Designing a nanobody against an Xre family antitoxin

The target is an Xre family protein from Bacillota, the antitoxin component of a toxin-antitoxin system.

Target sequence: MRLDLLNEKIKESGKTMVHLANAVGITREAFYKKLSGEFEFKLSEMNALVEDLRLTKEERDKIFFNEDSE

Starting nanobody, numbered sequentially along the chain: QVQLQESGGGLVQAGGSLRLSCAASGNISSIFLMGWYRQAPGKEREFVAAIFDDGYTFYADSVKGRFTISRDNAKNTVYLQMNSLKPEDTAVYYCASNGQLYWGQGTQVTVSS

A model of the two together, with the target as the first chain:
């Protein structure tokens, strides 16, 4: 997962972490922890981010479904 | 592209304090997250603390109230103030950035009883 690319999209959107956490359906604290890589996003949370941030299929795939890195 | 250098580790008695530093260089404009991890002998690396570029901080439960992460943007440096140290805090402490994309070399912290 490319958390750096996700963070870039979040900054470009101008949306707050509070807004995004609400859109995903989790607490702001949980959202920050997932952005840090400490916890993984669930598929439903990824889908909510793709929808809210209006990511293209290419952007979604590059961020969430790129080659695994341990 | 990003280099991280830890410093400030050492030997300290239980109950003491230590301040770690992590200086970032290279493509520092790309950094959105800085954090500290630690690894004790024979154990897996574990999360300690993180700070986002917007100032949000969070900590592992085991260090809450004792450790404080902070950042000096002018120096591109993140600090970990460690108070009330315990022998269980003995580990190599690693600085990491951008969701563990970049790592420092580590600095040893040893807390003696």
């Amino acid at each position: 997962m490319r958390l750096d690319l996700l963070n870039e999209k979040i900054k470009e959107s101008g949306k707050t972490m509070v807004h995004l956490a609400n859109a995903v359906g989790i607490t702001r604290e949980a959202f920050y922890k997932k952005l840090s890589g400490e916890f993984e996003f669930k598929l439903s949370e990824m889908n909510a981010l793709v929808e809210d941030l209006r990511l293209t299929k290419e952007e979604r795939d590059k961020i969430f479904f790129n080659e695994d890195s341990e | 592209q990003v280099q991280l250098q830890e410093s400030g580790g050492g030997l300290v008695q239980a109950g003491g304090s230590l301040r770690l530093s992590c200086a970032a260089s290279g493509n520092i404009s790309s950094i959105f997250l800085m954090g500290w991890y630690r690894q004790a002998p024979g154990k897996e690396r574990e999360f300690v603390a993180a700070i986002f570029d917007d100032g949000y901080t969070f900590y592992a439960d085991s260090v809450k109230g004792r450790f404080t992460i902070s950042r000096d943007n002018a120096k591109n440096t993140v600090y970990l103030q460690m108070n009330s140290l315990k022998p269980e805090d003995t580990a190599v402490y690693y600085c990491a950035s951008n969701g563990q994309l970049y790592w420092g070399q580590g600095t040893q912290v040893t807390v003696s009883s």

Binding was never measured: all the structures and outcomes below are computed predictions.

1. Q: Might the nanobody mutant Phe52Leu be expected to bind more poorly than the starting sequence, our first working design?
A: Yes, poorer binding is expected. Phe52, in the binder's CDR2 loop, rests against Tyr32, Leu35 and Ser36 on a target helix. With leucine there, no reliable binding arrangement emerges. The smaller, branched side chain probably cannot cover this patch as the flat ring does.

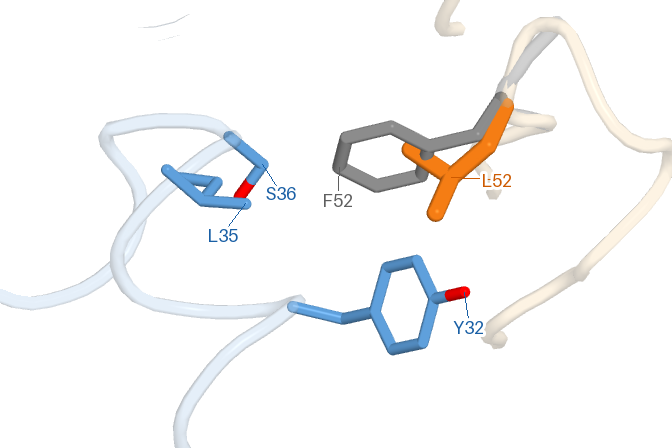
Phe52Leu overlaid on the earlier pose, with the old side chain gray, the new one orange, and target Tyr32, Leu35 and Ser36 blue. The close-ups each come from a single predicted structure, whose polar contacts are dashed; a bond that most other predictions lack is treated as absent in the text.

2. Q: Where does Phe32Tyr/Asp53Ser stand relative to the working design?
A: Level with it in predicted binding, so neither mutation is kept. In CDR1, the binder's Phe32 touches target Leu3, Asp4 and Asn7, and tyrosine retains only the last two. In CDR2, serine gives up Asp53's salt bridge to target Lys11, which suggests that this charge pair is dispensable.

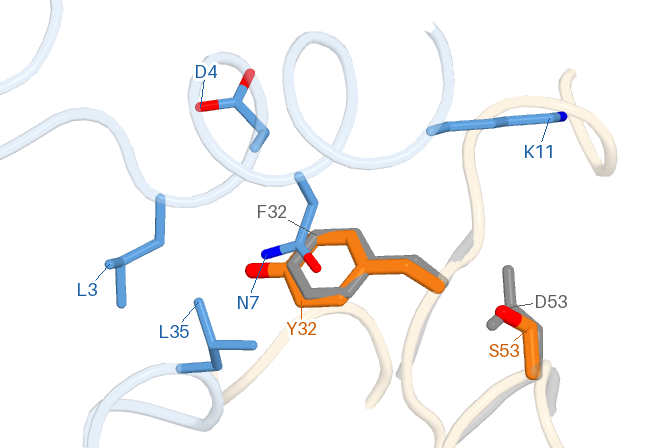
Phe32Tyr/Asp53Ser with target Leu3, Asp4, Asn7 and Lys11.

3. Q: Compared with the working design, does Gly99Ile improve binding?
A: No, predicted binding declines. Gly99, in CDR3, only grazes target Leu3 and Ser36, and the isoleucine mutant cannot be placed on the target with confidence. There may be too little room for a bulky side chain, or the loop may need glycine's flexibility. Glycine stays.

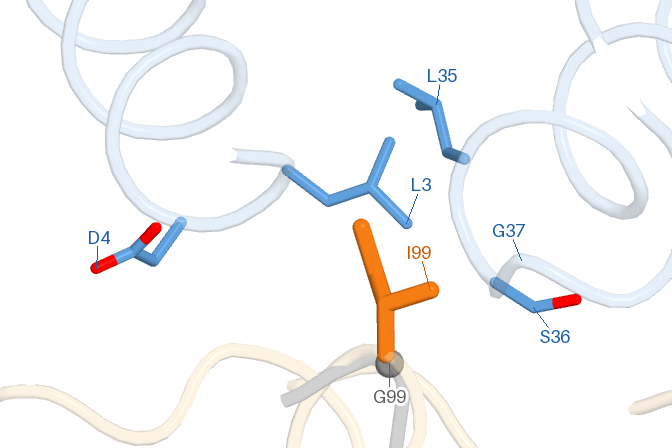
Gly99Ile overlaid on the earlier pose, near target Leu3, Asp4 and Ser36.

4. Q: What is the verdict on Phe32Tyr alone: a help, a hindrance, or neither?
A: Neither, according to the prediction. The binder's new tyrosine again lies against target Asp4 and Asn7 and loses Leu3. Its hydroxyl seems to add nothing useful, and the working design is unchanged.

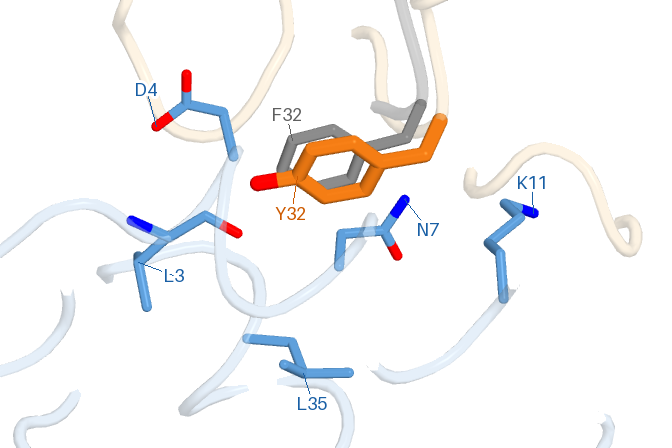
Phe32Tyr beside target Leu3, Asp4 and Asn7.

5. Q: Is Phe58Tyr deleterious to binding?
A: Yes, it is predicted to be deleterious, and it is dropped. Phe58, in CDR2, leans on target Lys33 and Ser36. Tyrosine preserves both contacts and adds hydrogen bonds to target Ser36 and Glu38, so the contacts alone do not explain the decline. Possibly the new bonds fail to repay the cost of stripping water from the polar groups.

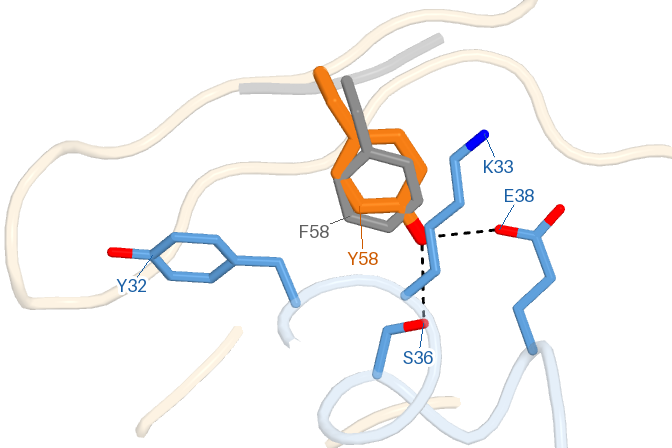
Phe58Tyr with target Lys33, Ser36 and Glu38.

6. Q: Might Asp53Glu be expected to bind the target more poorly?
A: No, predicted binding is similar. Glutamate carries the same charge on a side chain one carbon longer, and it still forms the salt bridge with target Lys11. With nothing gained, the working design retains aspartate.

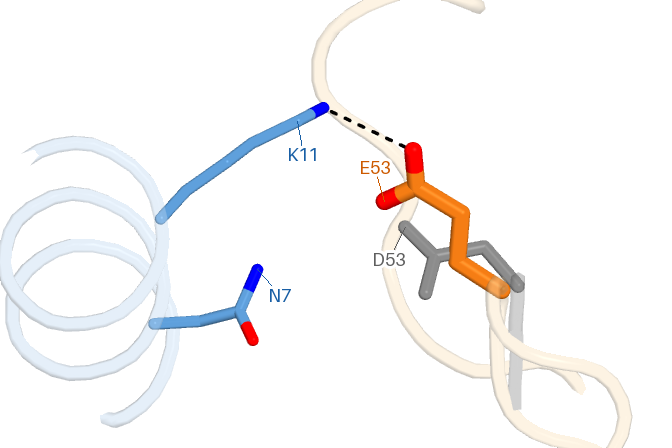
Asp53Glu near target Asn7 and Lys11.

7. Q: Where does Asp54Ser stand relative to the working design?
A: Far behind it in predicted binding. Asp54, in CDR2, both lies against target Tyr32 and hydrogen-bonds to it, whereas the serine mutant yields no convincing complex. A carboxylate is a good partner for a tyrosine hydroxyl, and the shorter, uncharged serine is probably a poor substitute. Asp54 stays.

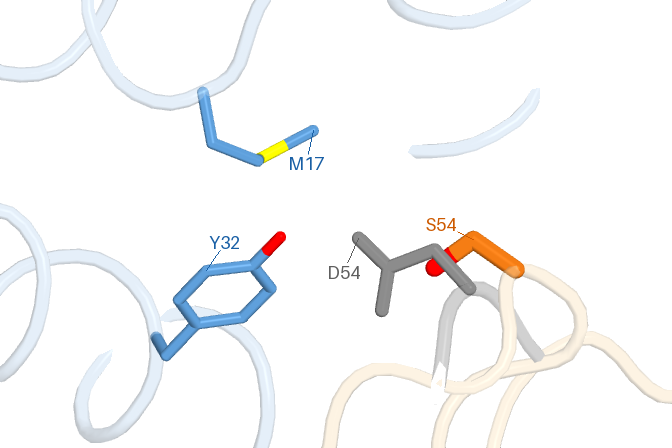
Asp54Ser with target Met17 and Tyr32.

8. Q: Does Phe58Gly improve on the working design's binding?
A: No, computed binding is on a par, and the mutation is not adopted. Removing the ring ends this position's contacts with target Lys33 and Ser36, and the binder shifts. Its framework Tyr37 gains a hydrogen bond to the backbone of target Ser36, while its Leu33 loses touch with that serine. These gains and losses may cancel.

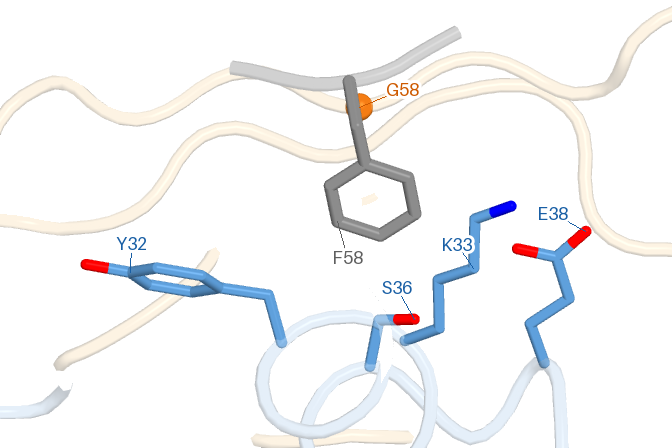
Phe58Gly beside target Tyr32, Lys33, Ser36 and Glu38.

9. Q: Is Phe52Leu/Tyr56Leu a help, a hindrance, or neither?
A: A large hindrance to predicted binding, so it is set aside. Both CDR2 rings contact target Tyr32, and Phe52 also reaches target Leu35 and Ser36. With two leucines, the binder's placement becomes uncertain. The decline exceeds that of Phe52Leu alone, suggesting that Tyr56 makes its own contribution.

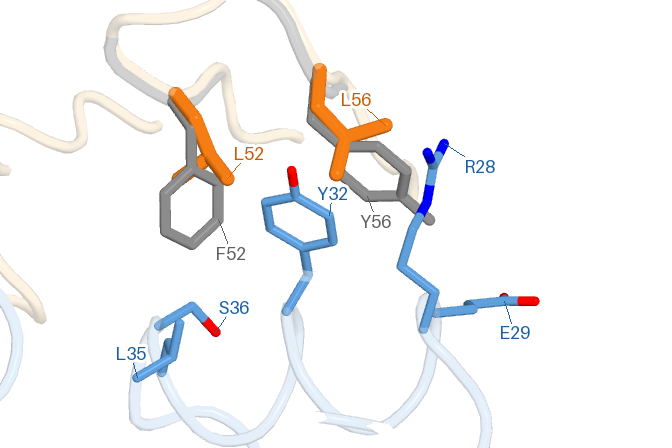
Phe52Leu/Tyr56Leu overlaid on the earlier pose, with target Tyr32, Leu35 and Ser36.

10. Q: Is Phe52Tyr deleterious to binding?
A: Yes, the prediction is that it is deleterious. The binder's ring still sits against target Tyr32 and Leu35, and although it stops packing against Ser36, it gains hydrogen bonds to the backbone of all three. These contacts offer no clear reason for the loss. Since leucine also fared worse, the site seems to prefer a side chain that is both aromatic and nonpolar. Phe52 stays.

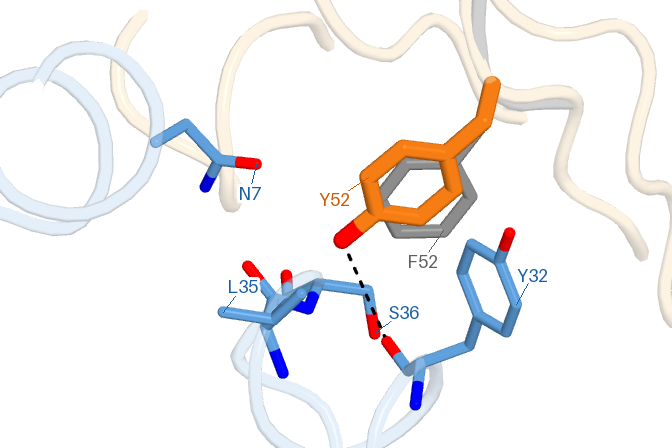
Phe52Tyr with target Tyr32, Leu35 and Ser36.

11. Q: Might Tyr56Ser be expected to bind more poorly?
A: Yes, much poorer binding is expected, and the mutation is discarded. Serine removes the binder ring that lay against target Tyr32, and no dependable pose remains. This supports the idea that contact between the two tyrosines helps anchor CDR2.

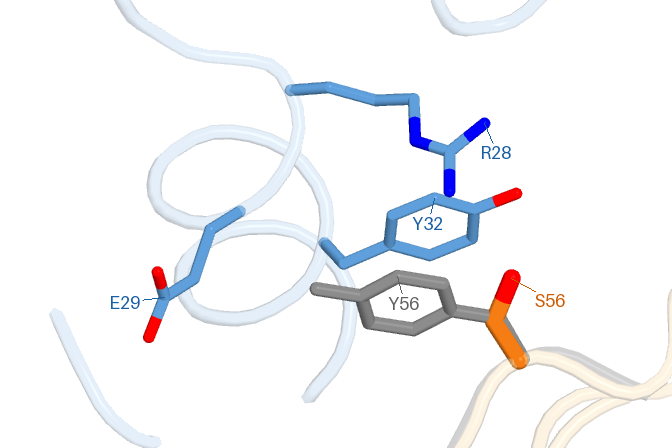
Tyr56Ser overlaid on the earlier pose, near target Arg28, Glu29 and Tyr32.

12. Q: Where does Asp53Glu/Asp54Leu stand relative to the working design?
A: Far behind it in modelled binding, so neither mutation is kept. The binder's aspartates engaged target Lys11 and Tyr32 respectively, but the mutant has no trustworthy fit. Asp53Glu alone was neutral, which points to Asp54Leu. Leucine resembles aspartate in shape, but its side chain cannot accept a hydrogen bond.

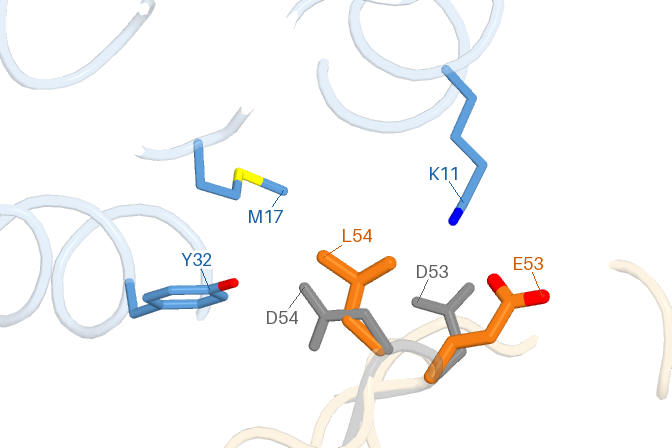
Asp53Glu/Asp54Leu overlaid on the earlier pose, with target Lys11, Met17 and Tyr32.

13. Q: Compared with the working design, does Asp54Phe/Tyr56Phe improve binding?
A: No, predicted binding declines sharply, and the pair is dropped. Both original residues contact target Tyr32, and without them the complex is too uncertain to interpret. Loss of Asp54's hydrogen bond would fit mutants 7 and 12, but neither of these mutations is tested alone, so Tyr56's hydroxyl could matter too.

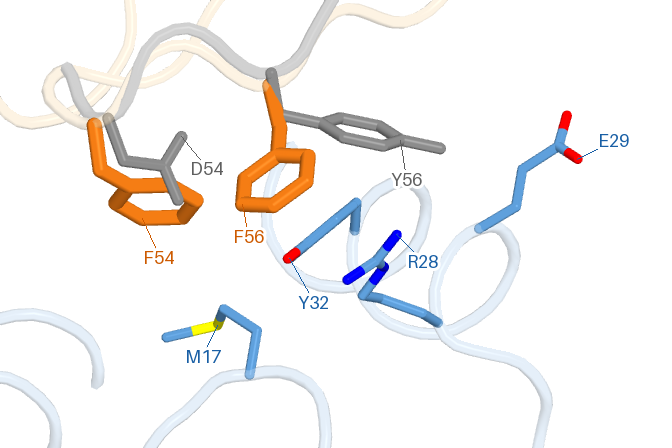
Asp54Phe/Tyr56Phe with target Met17, Arg28, Glu29 and Tyr32.

14. Q: What is the verdict on Phe32Leu/Asp53Ser: a help, a hindrance, or neither?
A: A large help to predicted binding, and this becomes the working design. The binder settles into a new position. Where its Phe32 met target Leu3, Asp4 and Asn7, Leu32 meets Asn7, Ile10 and Lys11, further along the helix. Ser53 only brushes target Lys11, which loses its salt bridge but now hydrogen-bonds to the backbone of binder Ser29 and Ile31. Binder Leu33 also picks up target Asn7, while binder Phe52 lets go of target Ser36. Mutant 2 differs only in having tyrosine at position 32 and brought no gain, so leucine appears decisive, perhaps because its smaller side chain lets CDR1 sit closer to the helix. Whether it needs Ser53 alongside it is untested.

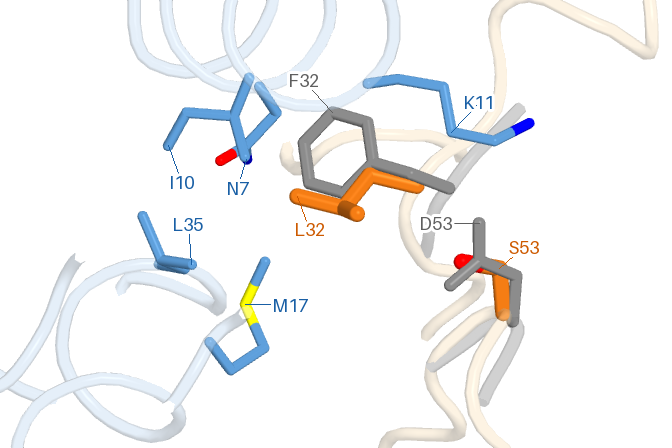
Phe32Leu/Asp53Ser, with the old binder overlaid on the new pose, near target Asn7, Ile10 and Lys11.

15. Q: Is Ser30Arg deleterious to binding?
A: No, it is predicted to be neutral, and it is not kept. Ser30, in CDR1, touches target Glu8, and arginine forms salt bridges with both Glu8 and Glu12. Binder Leu32 and framework Phe47 also gain contacts with target Met17 and Ser36 respectively. The extra contacts bring no evident benefit, perhaps because desolvating and immobilizing a long, charged side chain offsets the attraction.

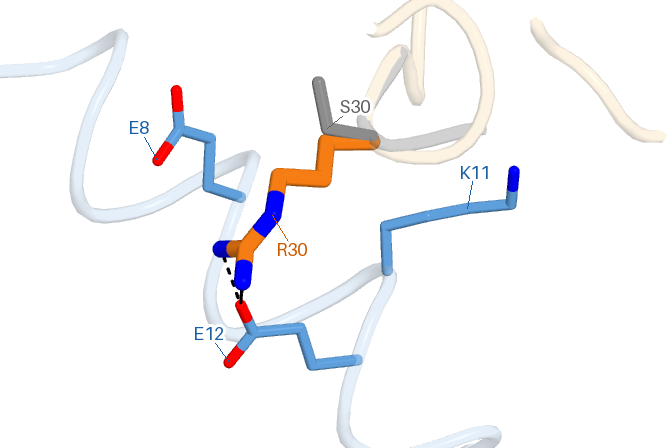
Ser30Arg beside target Glu8, Lys11 and Glu12.

16. Q: Might Leu33Met be expected to bind more poorly?
A: No, it is expected to bind better, and it joins the working design. In CDR1, Leu33 touched target Asn7 and Ser36, and methionine keeps only Ser36. Binder Leu32 gains target Met17, but it did so in mutant 15 without benefit, so the contacts leave the improvement unexplained. Methionine's flexible, unbranched chain may simply fit more comfortably.

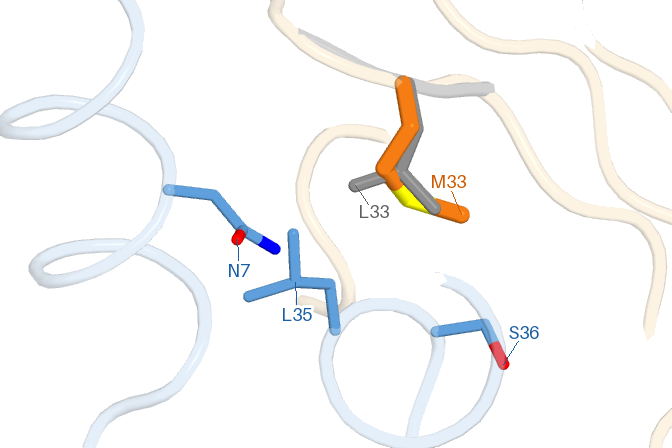
Leu33Met with target Asn7, Leu35 and Ser36.

17. Q: Where does Phe58Gly stand relative to the present working design?
A: Ahead of it in predicted binding, so it is carried forward. The binder's Phe58 lay against target Tyr32, Lys33 and Ser36, while glycine makes no lasting contact, which does not itself explain a gain. The same mutation was neutral in mutant 8, so its effect depends on the rest of the binder. The ring may have become an obstacle once the binder moved.

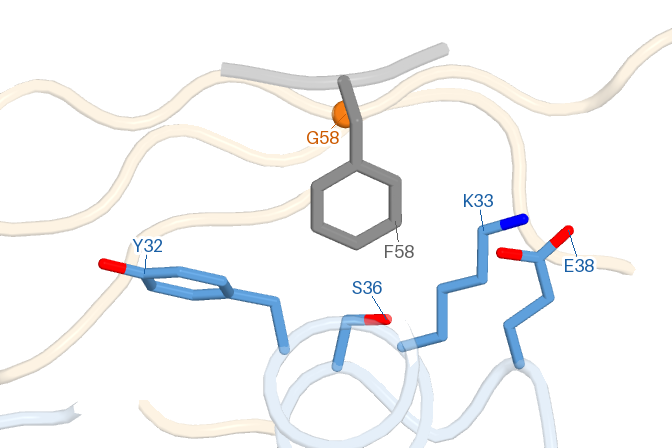
Phe58Gly near target Tyr32, Lys33, Ser36 and Glu38.

18. Q: Compared with the working design, does Gln100Asn improve binding?
A: No, predicted binding is on a par. This CDR3 position touches target Asp4 with either amide side chain, so shortening it by one carbon seems to matter little. Gln100 stays.

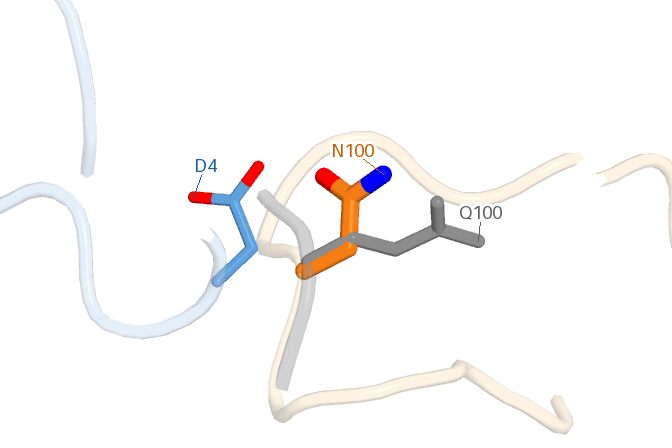
Gln100Asn beside target Asp4.

The best design overall is Phe32Leu/Leu33Met/Asp53Ser/Phe58Gly. It is predicted to bind far better than the starting nanobody, and its interface is modelled with confidence.

Final sequence: QVQLQESGGGLVQAGGSLRLSCAASGNISSILMMGWYRQAPGKEREFVAAIFSDGYTGYADSVKGRFTISRDNAKNTVYLQMNSLKPEDTAVYYCASNGQLYWGQGTQVTVSS

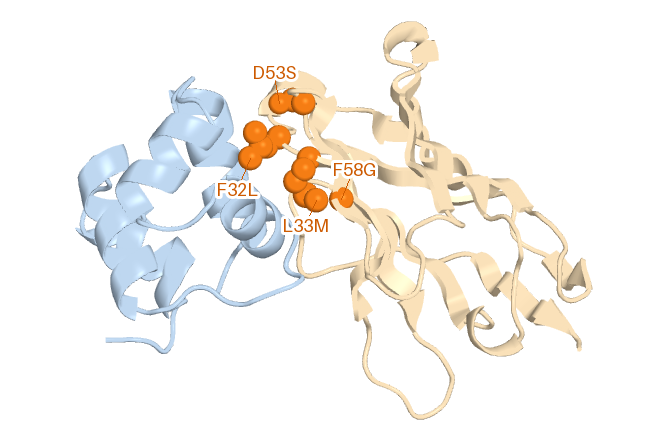
The whole final complex, with the target pale blue, the binder pale orange, and side chains that differ from the start as orange spheres.

Against this target, the predictions favor a binder that holds two helical patches. Around target Tyr32 and Leu35, CDR2 does best with a nonpolar aromatic ring at 52, a hydrogen-bonding aspartate at 54 and a tyrosine at 56. Along target Asn7, Ile10 and Lys11, they favor leucine over an aromatic ring at binder position 32, with the backbone of binder Ser29 and Ile31 accepting hydrogen bonds from that lysine. Serine suffices at binder position 53. Near target Ser36, this arrangement prefers a flexible methionine at binder position 33 and glycine at 58.

Other binder residues complete the modelled interface, though their importance is largely untested. Framework Tyr37 and Phe47 meet target Ser36, with Phe47 also reaching Glu38. In CDR3, Asn98 hydrogen-bonds through its backbone to target Asp4 and Asn7, and either amide serves at 100.

The predictions argue against replacing binder Phe52, Asp54 or Tyr56, adding a hydroxyl to the ring at 52 or 58, or putting a bulky residue such as isoleucine at 99. They also give no reason to add polar contacts for their own sake, since the extra hydrogen bonds from 52 and 58 and the salt bridges from 30 bring no predicted gain.